# Mutations in a nanobody against Methanofollis acylphosphatase

The target is acylphosphatase from Methanofollis: MKTIRVRVTGKVQHVGFRACTRKIATTLGIGGAVRNLQNGTVEIDATGDDAVLEKFLGMIYTCPRVVIRDLEIEDLPLSRYAEFSICRETGQ

The starting nanobody, numbered sequentially along its chain, is: QVQLVETGGGLVQPGGSLRLSCTASGFLFSFRRMNWVRQAPGKGLEWLSSINHNGEKITYADSVKGRFTISRDNAKNTLYLQMNSLQPDDTAVYFCARATYTGNEGELDYWGQGTQVTVSS

Computed backbone of the complex, before any changes:
């Protein structure tokens, strides 16, 4: 089990991507959060086992109206989450 | 735990070719940017090439452009370096390295132990 931070670049804001991401994460039992950043990217924090996280990242490419051009992953210290939530814009 | 293991080094004659492999474990290889770096005897580290997570964005140092080809097979968690037209000054230990989240080739957080390439007549 590990925690990752993912920065998603592409056509990813204002297209339903955060809601789609939450639905996929909830279905897979992944805890974490997703938020829009001011630079037009989306940031996802997710905690899970490697196999489940790999499946999660593959599935977000299937979100309708979304075009993912790049992903960047940072390893974070393990954090546990009760659920997967959508954060307010600009981290507020 | 993160591991990177390079193989495929050896002794070759000038003008020869080698293919290096780097097998990765302990992280989501298919979603990480990867690099090749070398260190010649008595010299500093020289960045050679970078490849993004899906292989669509590739860069090379001028010293190896046209002779070396980076590639990856995400199904096998393996990074490759095809080296052609090898010359004696390509003699070095070759390292596979993982980029940090925000880094370019200069911000590499995990390295293999390296594989020796020796080009000698």
């Amino acid at each position: 089990m590990k925690t990752i931070r993912v920065r998603v670049t592409g056509k990813v804001q204002h297209v339903g991507f955060r809601a789609c991401t939450r639905k996929i994460a909830t279905t897979l039992g992944i805890g974490g959060a997703v938020r829009n950043l001011q630079n037009g990217t989306v940031e996802i924090d997710a905690t899970g086992d490697d196999a489940v996280l790999e499946k999660f990242l593959g599935m977000i490419y299937t979100c309708p109206r979304v075009v993912i051009r790049d992903l960047e992953i940072e390893d974070l210290p393990l954090s546990r989450y009760a659920e997967f939530s959508i954060c307010r814009e600009t981290g507020q | 735990q993160v591991q990177l293991v390079e193989t495929g080094g050896g002794l070759v004659q000038p003008g020869g070719s080698l293919r290096l492999s780097c097998t990765a474990s302990g992280f989501l290889f298919s979603f990480r940017r990867m690099n090749w770096v070398r260190q010649a005897p008595g010299k500093g580290l020289e960045w050679l090439s970078s490849i993004n997570h899906n292989g669509e964005k590739i860069t090379y140092a001028d010293s190896v452009k046209g002779r070396f080809t980076i590639s990856r097979d995400n199904a096998k968690n393996t990074l490759y370096l095809q080296m052609n037209s090898l010359q004696p000054d390509d003699t070095a230990v070759y390292f596979c390295a993982r980029a940090t989240y925000t880094g370019n080739e200069g911000e590499l957080d995990y390295w293999g132990q390296g594989t020796q390439v020796t080009v000698s007549s």

All structures and binding outcomes here are computed predictions, and none has been measured in an experiment.

## S30F

The first candidate, S30F in the binder's CDR1, ranks worse than the starting design. A small hydroxyl gives way to an aromatic ring, which generally needs a nonpolar surface to bury itself against. Neither design is placed reliably on the target, so contacts cannot explain the result.

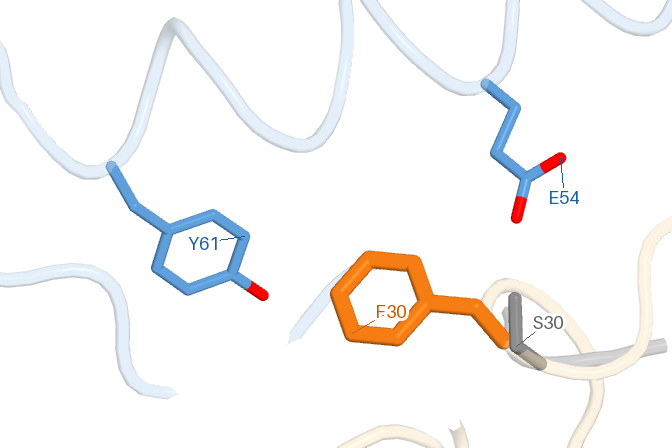
S30F with target Glu54 and Tyr61, showing the old side chain in gray, the new one in orange and target residues in blue. Dashes in these pictures mark polar contacts in a single prediction; the text follows the consensus of the predictions, so the two can differ.

## S30V

At the same position, S30V is predicted to impair binding. Valine is much smaller than phenylalanine, but it is also nonpolar, and its beta branch restricts the backbone. The pose stays uncertain, and the starting sequence remains the working design.

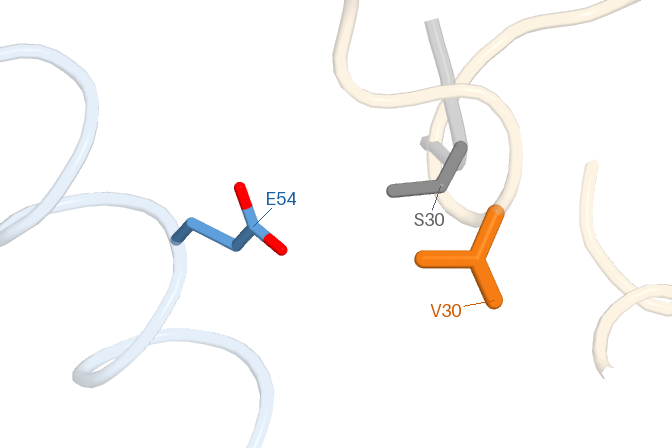
S30V with target Glu54.

## F31W

F31W enlarges the neighboring CDR1 aromatic and is expected to reduce affinity. The indole may be harder to accommodate than a phenyl ring, though without a dependable pose that is only a guess.

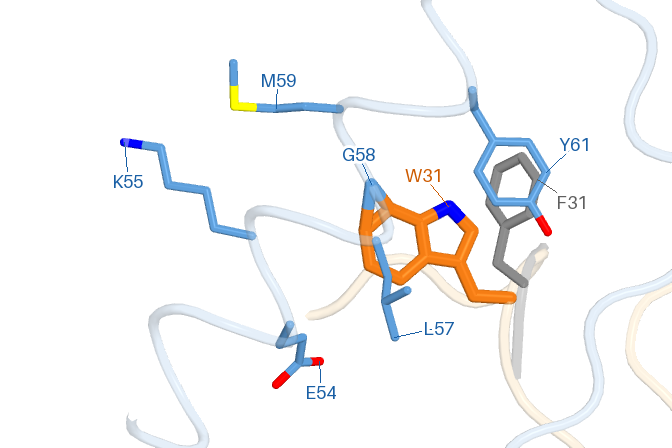
F31W with target Glu54, Leu57, Gly58 and Tyr61, the old binder laid onto the new pose.

## H53V

In CDR2, H53V ranks worse than the working design. Valine has none of the imidazole's hydrogen-bonding ability, which could matter, but the complex is too uncertain to identify a lost partner.

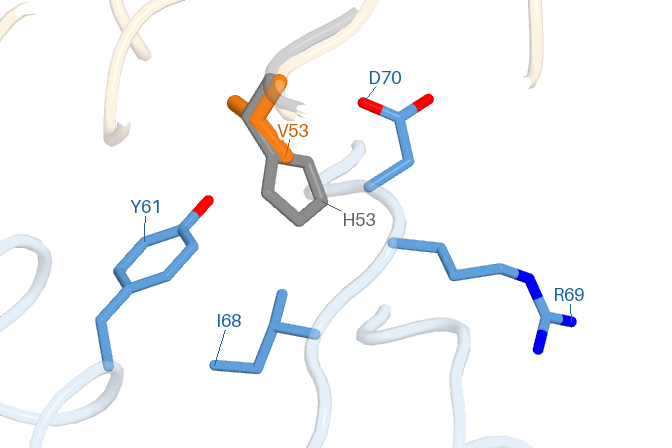
H53V with target Tyr61, Arg69 and Asp70, the old binder laid onto the new pose.

## N52R

N52R, also in CDR2, is predicted to impair binding. It exchanges a short, neutral amide for a long, positively charged side chain. No trustworthy pose emerges to show why this hurts, and the binder keeps Asn52.

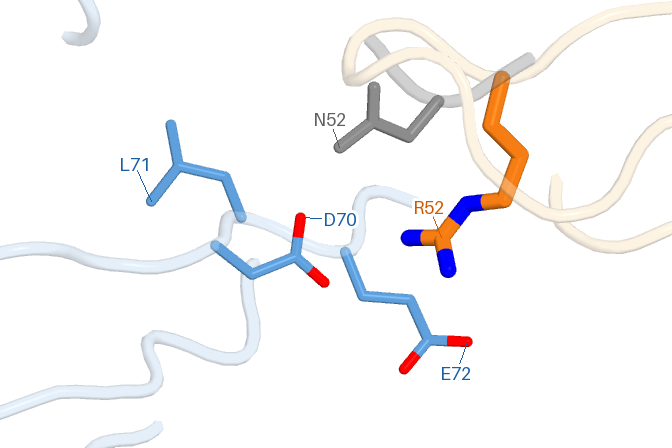
N52R with target Asp70, Leu71 and Glu72.

## R98K

At the base of CDR3, R98K is expected to reduce affinity. Since the charge is preserved, arginine's reach or its broad guanidinium group may be what counts. Neither design docks clearly enough to confirm this.

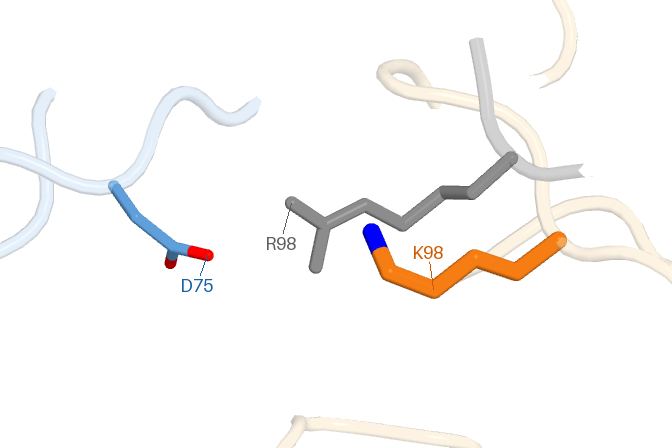
R98K with target Asp75.

## S30Y

Back in CDR1, S30Y ranks worse, again with an unresolved pose. Tyrosine keeps a hydroxyl, so losing that group is unlikely to be the whole story at binder position 30. What phenylalanine, valine and tyrosine share is more bulk than serine.

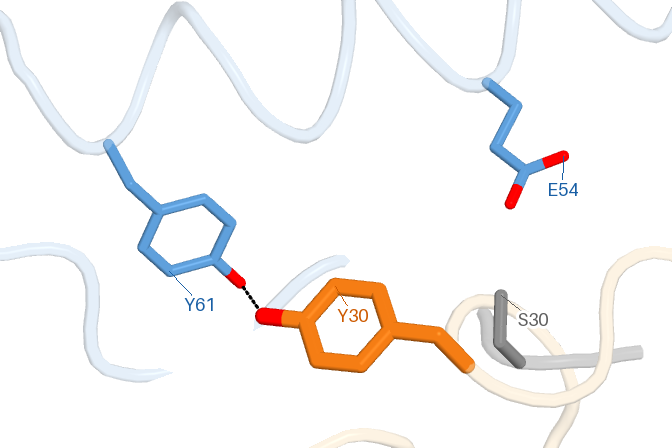
S30Y with target Glu54 and Tyr61.

## S30G

S30G removes the side chain altogether and is predicted to improve binding, making this candidate the working design. The nanobody now adopts a definite pose, although its Gly30 has no persistent contact with the target. The benefit is probably indirect: glycine may make room or let CDR1 bend more favorably, which would fit the results for the larger residues.

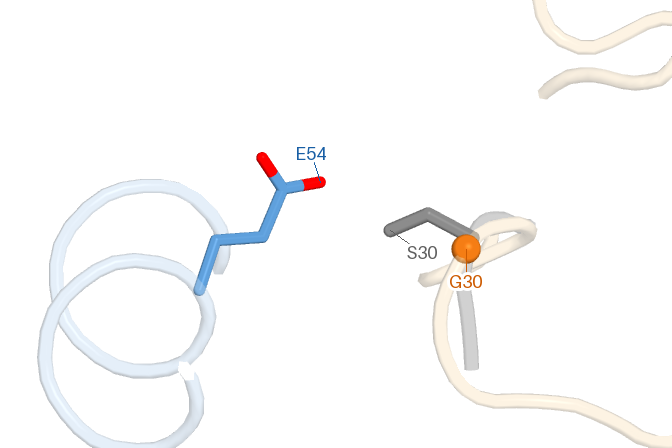
S30G with target Glu54.

## E56G/Y101L

E56G/Y101L changes CDR2 and CDR3 together and ranks far worse. In the working design, binder Glu56 has no stable partner on the target, whereas binder Tyr101 lies against target Arg5, Arg7, Glu72, Ile73 and Glu74 and hydrogen-bonds to Arg7. The candidate loses its defined pose. Suspicion falls on the missing tyrosine, but this pair alone cannot assign the blame.

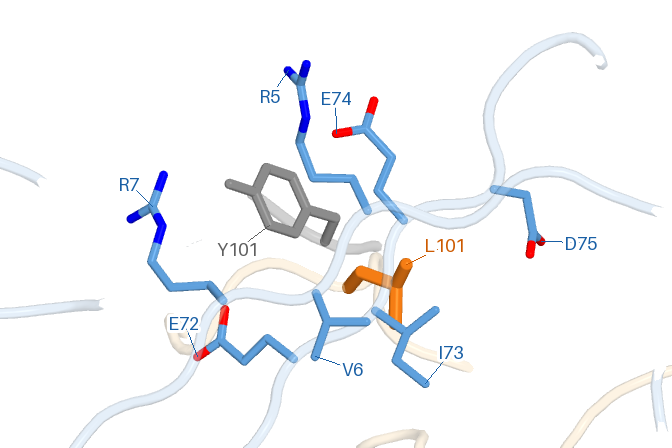
Y101L with target Arg5, Arg7 and Glu72 through Asp75, the variant laid onto the earlier design's pose.

## Y101L

On its own, Y101L is predicted to impair binding severely, so it is sufficient to cause a loss like that of the pair. The pose again becomes uncertain. Leucine lacks both the broad ring and the hydroxyl, and this working design seems to depend on tyrosine's hold on the target strands around Arg7 and Glu72.

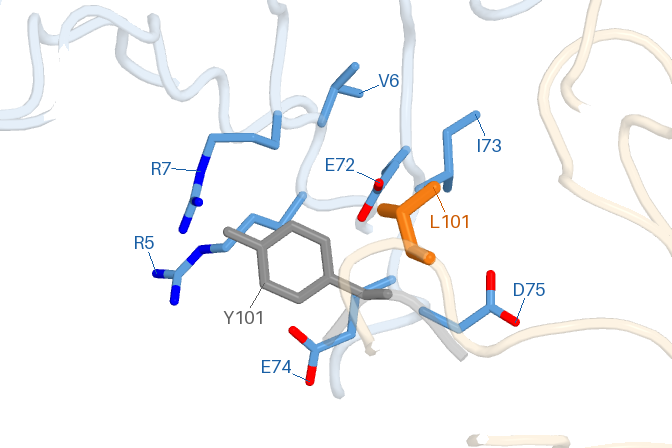
Y101L alone, laid onto the earlier design's pose, with target Arg5, Arg7 and Glu72 through Asp75.

## E56G/T102R

E56G/T102R, another pairing of CDR2 and CDR3, is expected to reduce affinity sharply. Neither original residue touches the target consistently, yet the candidate can no longer be placed with confidence. The old contacts offer no explanation. A change in loop shape is plausible, and either mutation could be responsible.

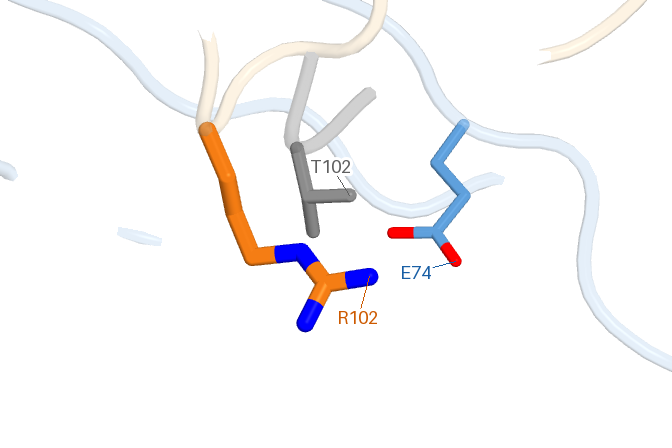
T102R with target Glu74.

## G106L

Further along CDR3, G106L ranks better and is carried forward. Neither glycine nor leucine makes a lasting target contact at this stage. Some packing actually disappears, between binder Phe31 and target Ile73 and between binder Tyr101 and target Glu74. The contacts therefore do not account for the gain, though replacing a flexible glycine may steady the loop.

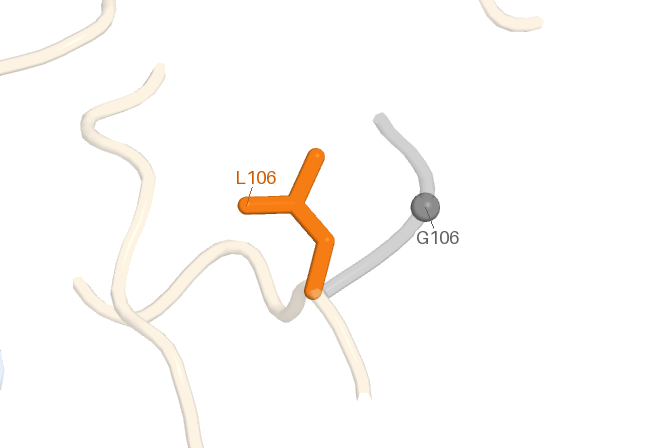
G106L, the old binder laid onto the new pose, with no target residue close enough to be drawn.

## N54E

The CDR2 mutation N54E is predicted to impair binding greatly. Binder Asn54 only grazes target Arg69, while the glutamate rests against target Tyr61 and hydrogen-bonds to it. Binder Phe31 also gains contact with target Glu54, but binder Asn52 loses its hydrogen bond to target Asp70. That loss, or the extra negative charge near an acidic surface, may outweigh the new contacts.

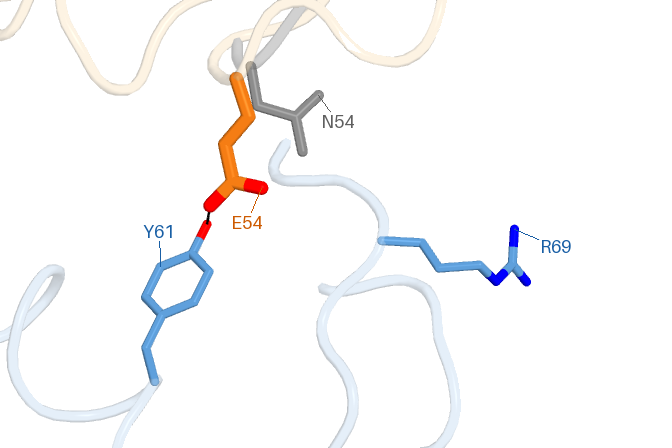
N54E with target Tyr61 and Arg69.

## T100V

T100V in CDR3 ranks far worse than the working design. Binder Thr100 hydrogen-bonds to the backbone of target Ile73, whereas valine simply leans on target Glu74. The two side chains are nearly the same shape, with a methyl replacing the hydroxyl, so the hydrogen bond to the target strand is very likely what is missed.

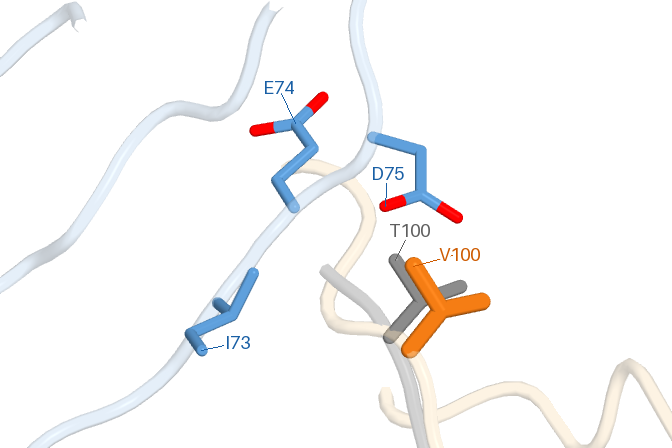
T100V with target Ile73, Glu74 and Asp75.

## D109S

Near the end of CDR3, D109S is expected to reduce affinity. Binder Asp109 sits close to target Asp75, an apparently repulsive arrangement, and serine removes it without forming any steady contact of its own. The interface alone would suggest a gain. Perhaps the aspartate supports the conformation of CDR3, and it stays in the working design.

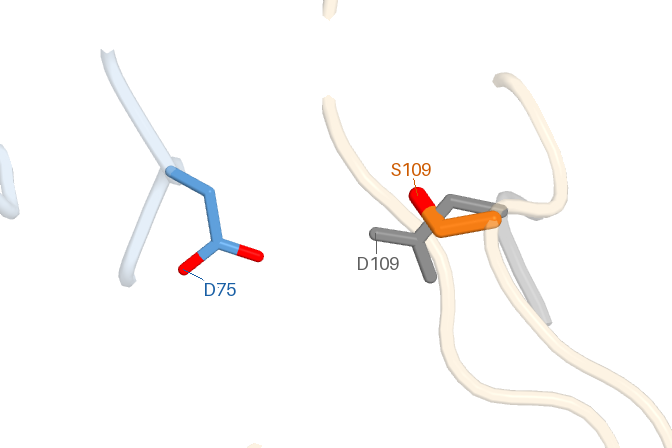
D109S with target Asp75.

## H53N

H53N in CDR2 is predicted to improve binding and joins the working design. The histidine hydrogen-bonds to target Tyr61 and the backbone of Leu71, and sits against target Asp70 and Leu71. Asparagine keeps only the bond to Tyr61. Elsewhere, binder Phe31 settles against target Gly58, while binder Arg33 loses its salt bridge to target Glu72.

A smaller polar residue may let CDR1 sit better on the target helix. Valine, tried in the starting background, is also small but cannot offer that side-chain hydrogen bond.

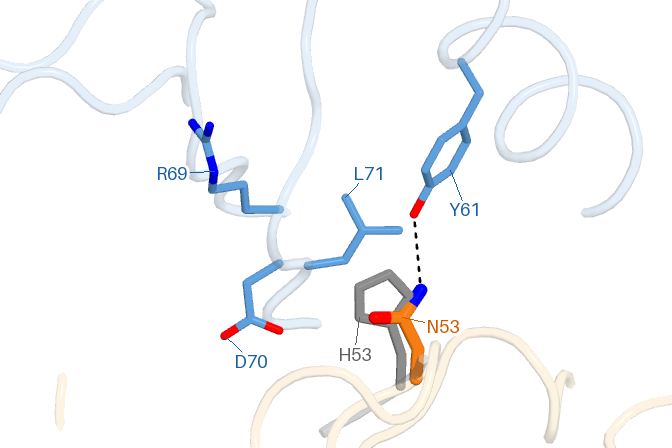
H53N with target Tyr61, Arg69, Asp70 and Leu71.

## K57I/Y101L

K57I/Y101L, in CDR2 and CDR3, is expected to enhance affinity, and both mutations are kept. Binder Lys57 only brushes target Arg69 and Asp70, whereas isoleucine rests against Asp70. Binder Tyr101 by now contacts just target Glu72. Leucine lies against both Arg7 and Glu72 of the target, and its main chain hydrogen-bonds to that of target Ile73.

Binder Arg33 regains its salt bridge to target Glu72 and lies along that residue, and the bond from binder Thr100 to the target Ile73 backbone reappears. Binder Asn52 gives up a bond to the backbone of target Arg69.

Y101L was very costly earlier, but the tyrosine has since shed most of its contacts, so there may be less to lose. Neither mutation is tested alone in this background, and the credit belongs to the pair.

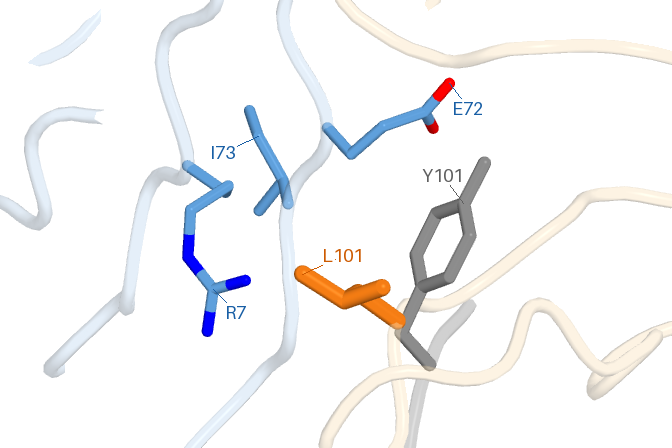
Y101L with target Arg7, Glu72 and Ile73.

## L101I

L101I moves the branch point of this CDR3 side chain and ranks worse. Isoleucine still touches target Glu72, but loses target Arg7 and the main-chain bond to Ile73. The effect spreads, as binder Leu28, Phe31 and Leu106 lose contact with target Leu53, Gly58 and Glu72, respectively. Branching next to the backbone may disturb the local fit enough to shift the whole nanobody.

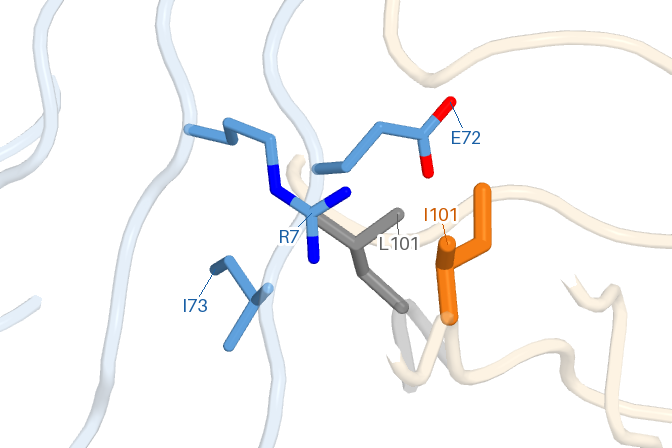
L101I with target Arg7, Glu72 and Ile73.

## L101D

At the same site, L101D is predicted to impair binding drastically. Leucine's packing and main-chain bond give way to a complex with no reliable pose. Aspartate could in principle pair with target Arg7, but it would also bring negative charge close to target Glu72 and Glu74. Repulsion and the loss of nonpolar surface are the likely causes.

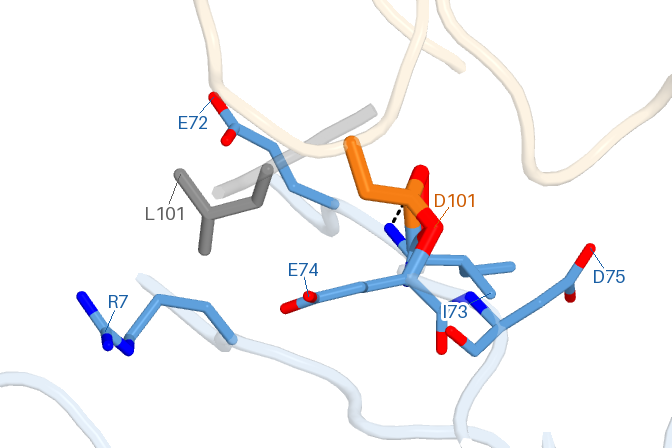
L101D with target Arg7 and Glu72 through Asp75.

## The final design and what the target favors

The best design carries S30G/H53N/K57I/Y101L/G106L, ranks far better than the start and has a confidently predicted interface.

Its sequence is: QVQLVETGGGLVQPGGSLRLSCTASGFLFGFRRMNWVRQAPGKGLEWLSSINNNGEIITYADSVKGRFTISRDNAKNTLYLQMNSLQPDDTAVYFCARATLTGNELELDYWGQGTQVTVSS

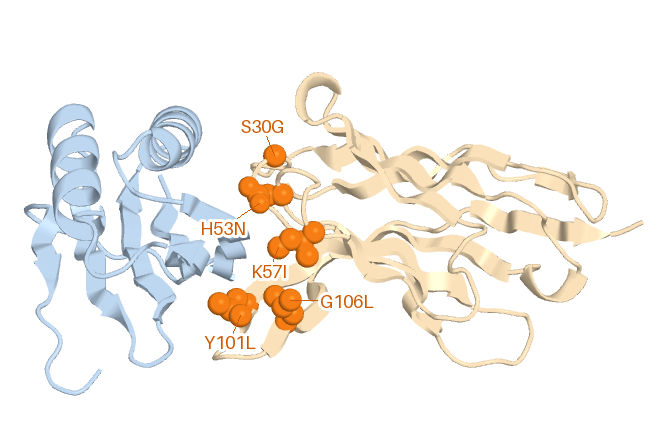
The whole final complex, with the target in pale blue, the binder in pale orange and side chains that differ from the start as orange spheres.

The predictions favor a binder that meets the acidic target strand from Asp70 to Asp75 with positive charges and hydrogen bonds. Binder Arg33 forms salt bridges with target Asp70 and Glu72, binder Arg32 and Arg98 pair with target Asp75, and binder Asn52 hydrogen-bonds to target Asp70. The backbone of target Ile73 is a focal point, engaged by the binder's Arg32, Thr100 and the main chain of Leu101.

Nonpolar side chains surround these polar contacts. On the target helix, binder Leu28 covers target Leu53 and Glu54, and binder Phe31 covers target Leu57 and Gly58, while the binder's small, polar Asn53 reaches target Tyr61. On the strands, binder Ile57 meets target Asp70, binder Leu106 meets target Glu72, and binder Leu101 spans target Arg7 and Glu72. Leucine at 101 is favored only in the later background together with Ile57, tyrosine being much preferred earlier.

The predictions also favor glycine over anything bulkier tried at binder position 30. They argue against acidic residues at binder positions 54 and 101, isoleucine at 101, and removing the hydroxyl of Thr100. Charge alone is an incomplete guide: arginine at binder position 52, lysine at 98 and serine in place of Asp109 all look reasonable against this acidic surface, yet each ranks worse where it is tried.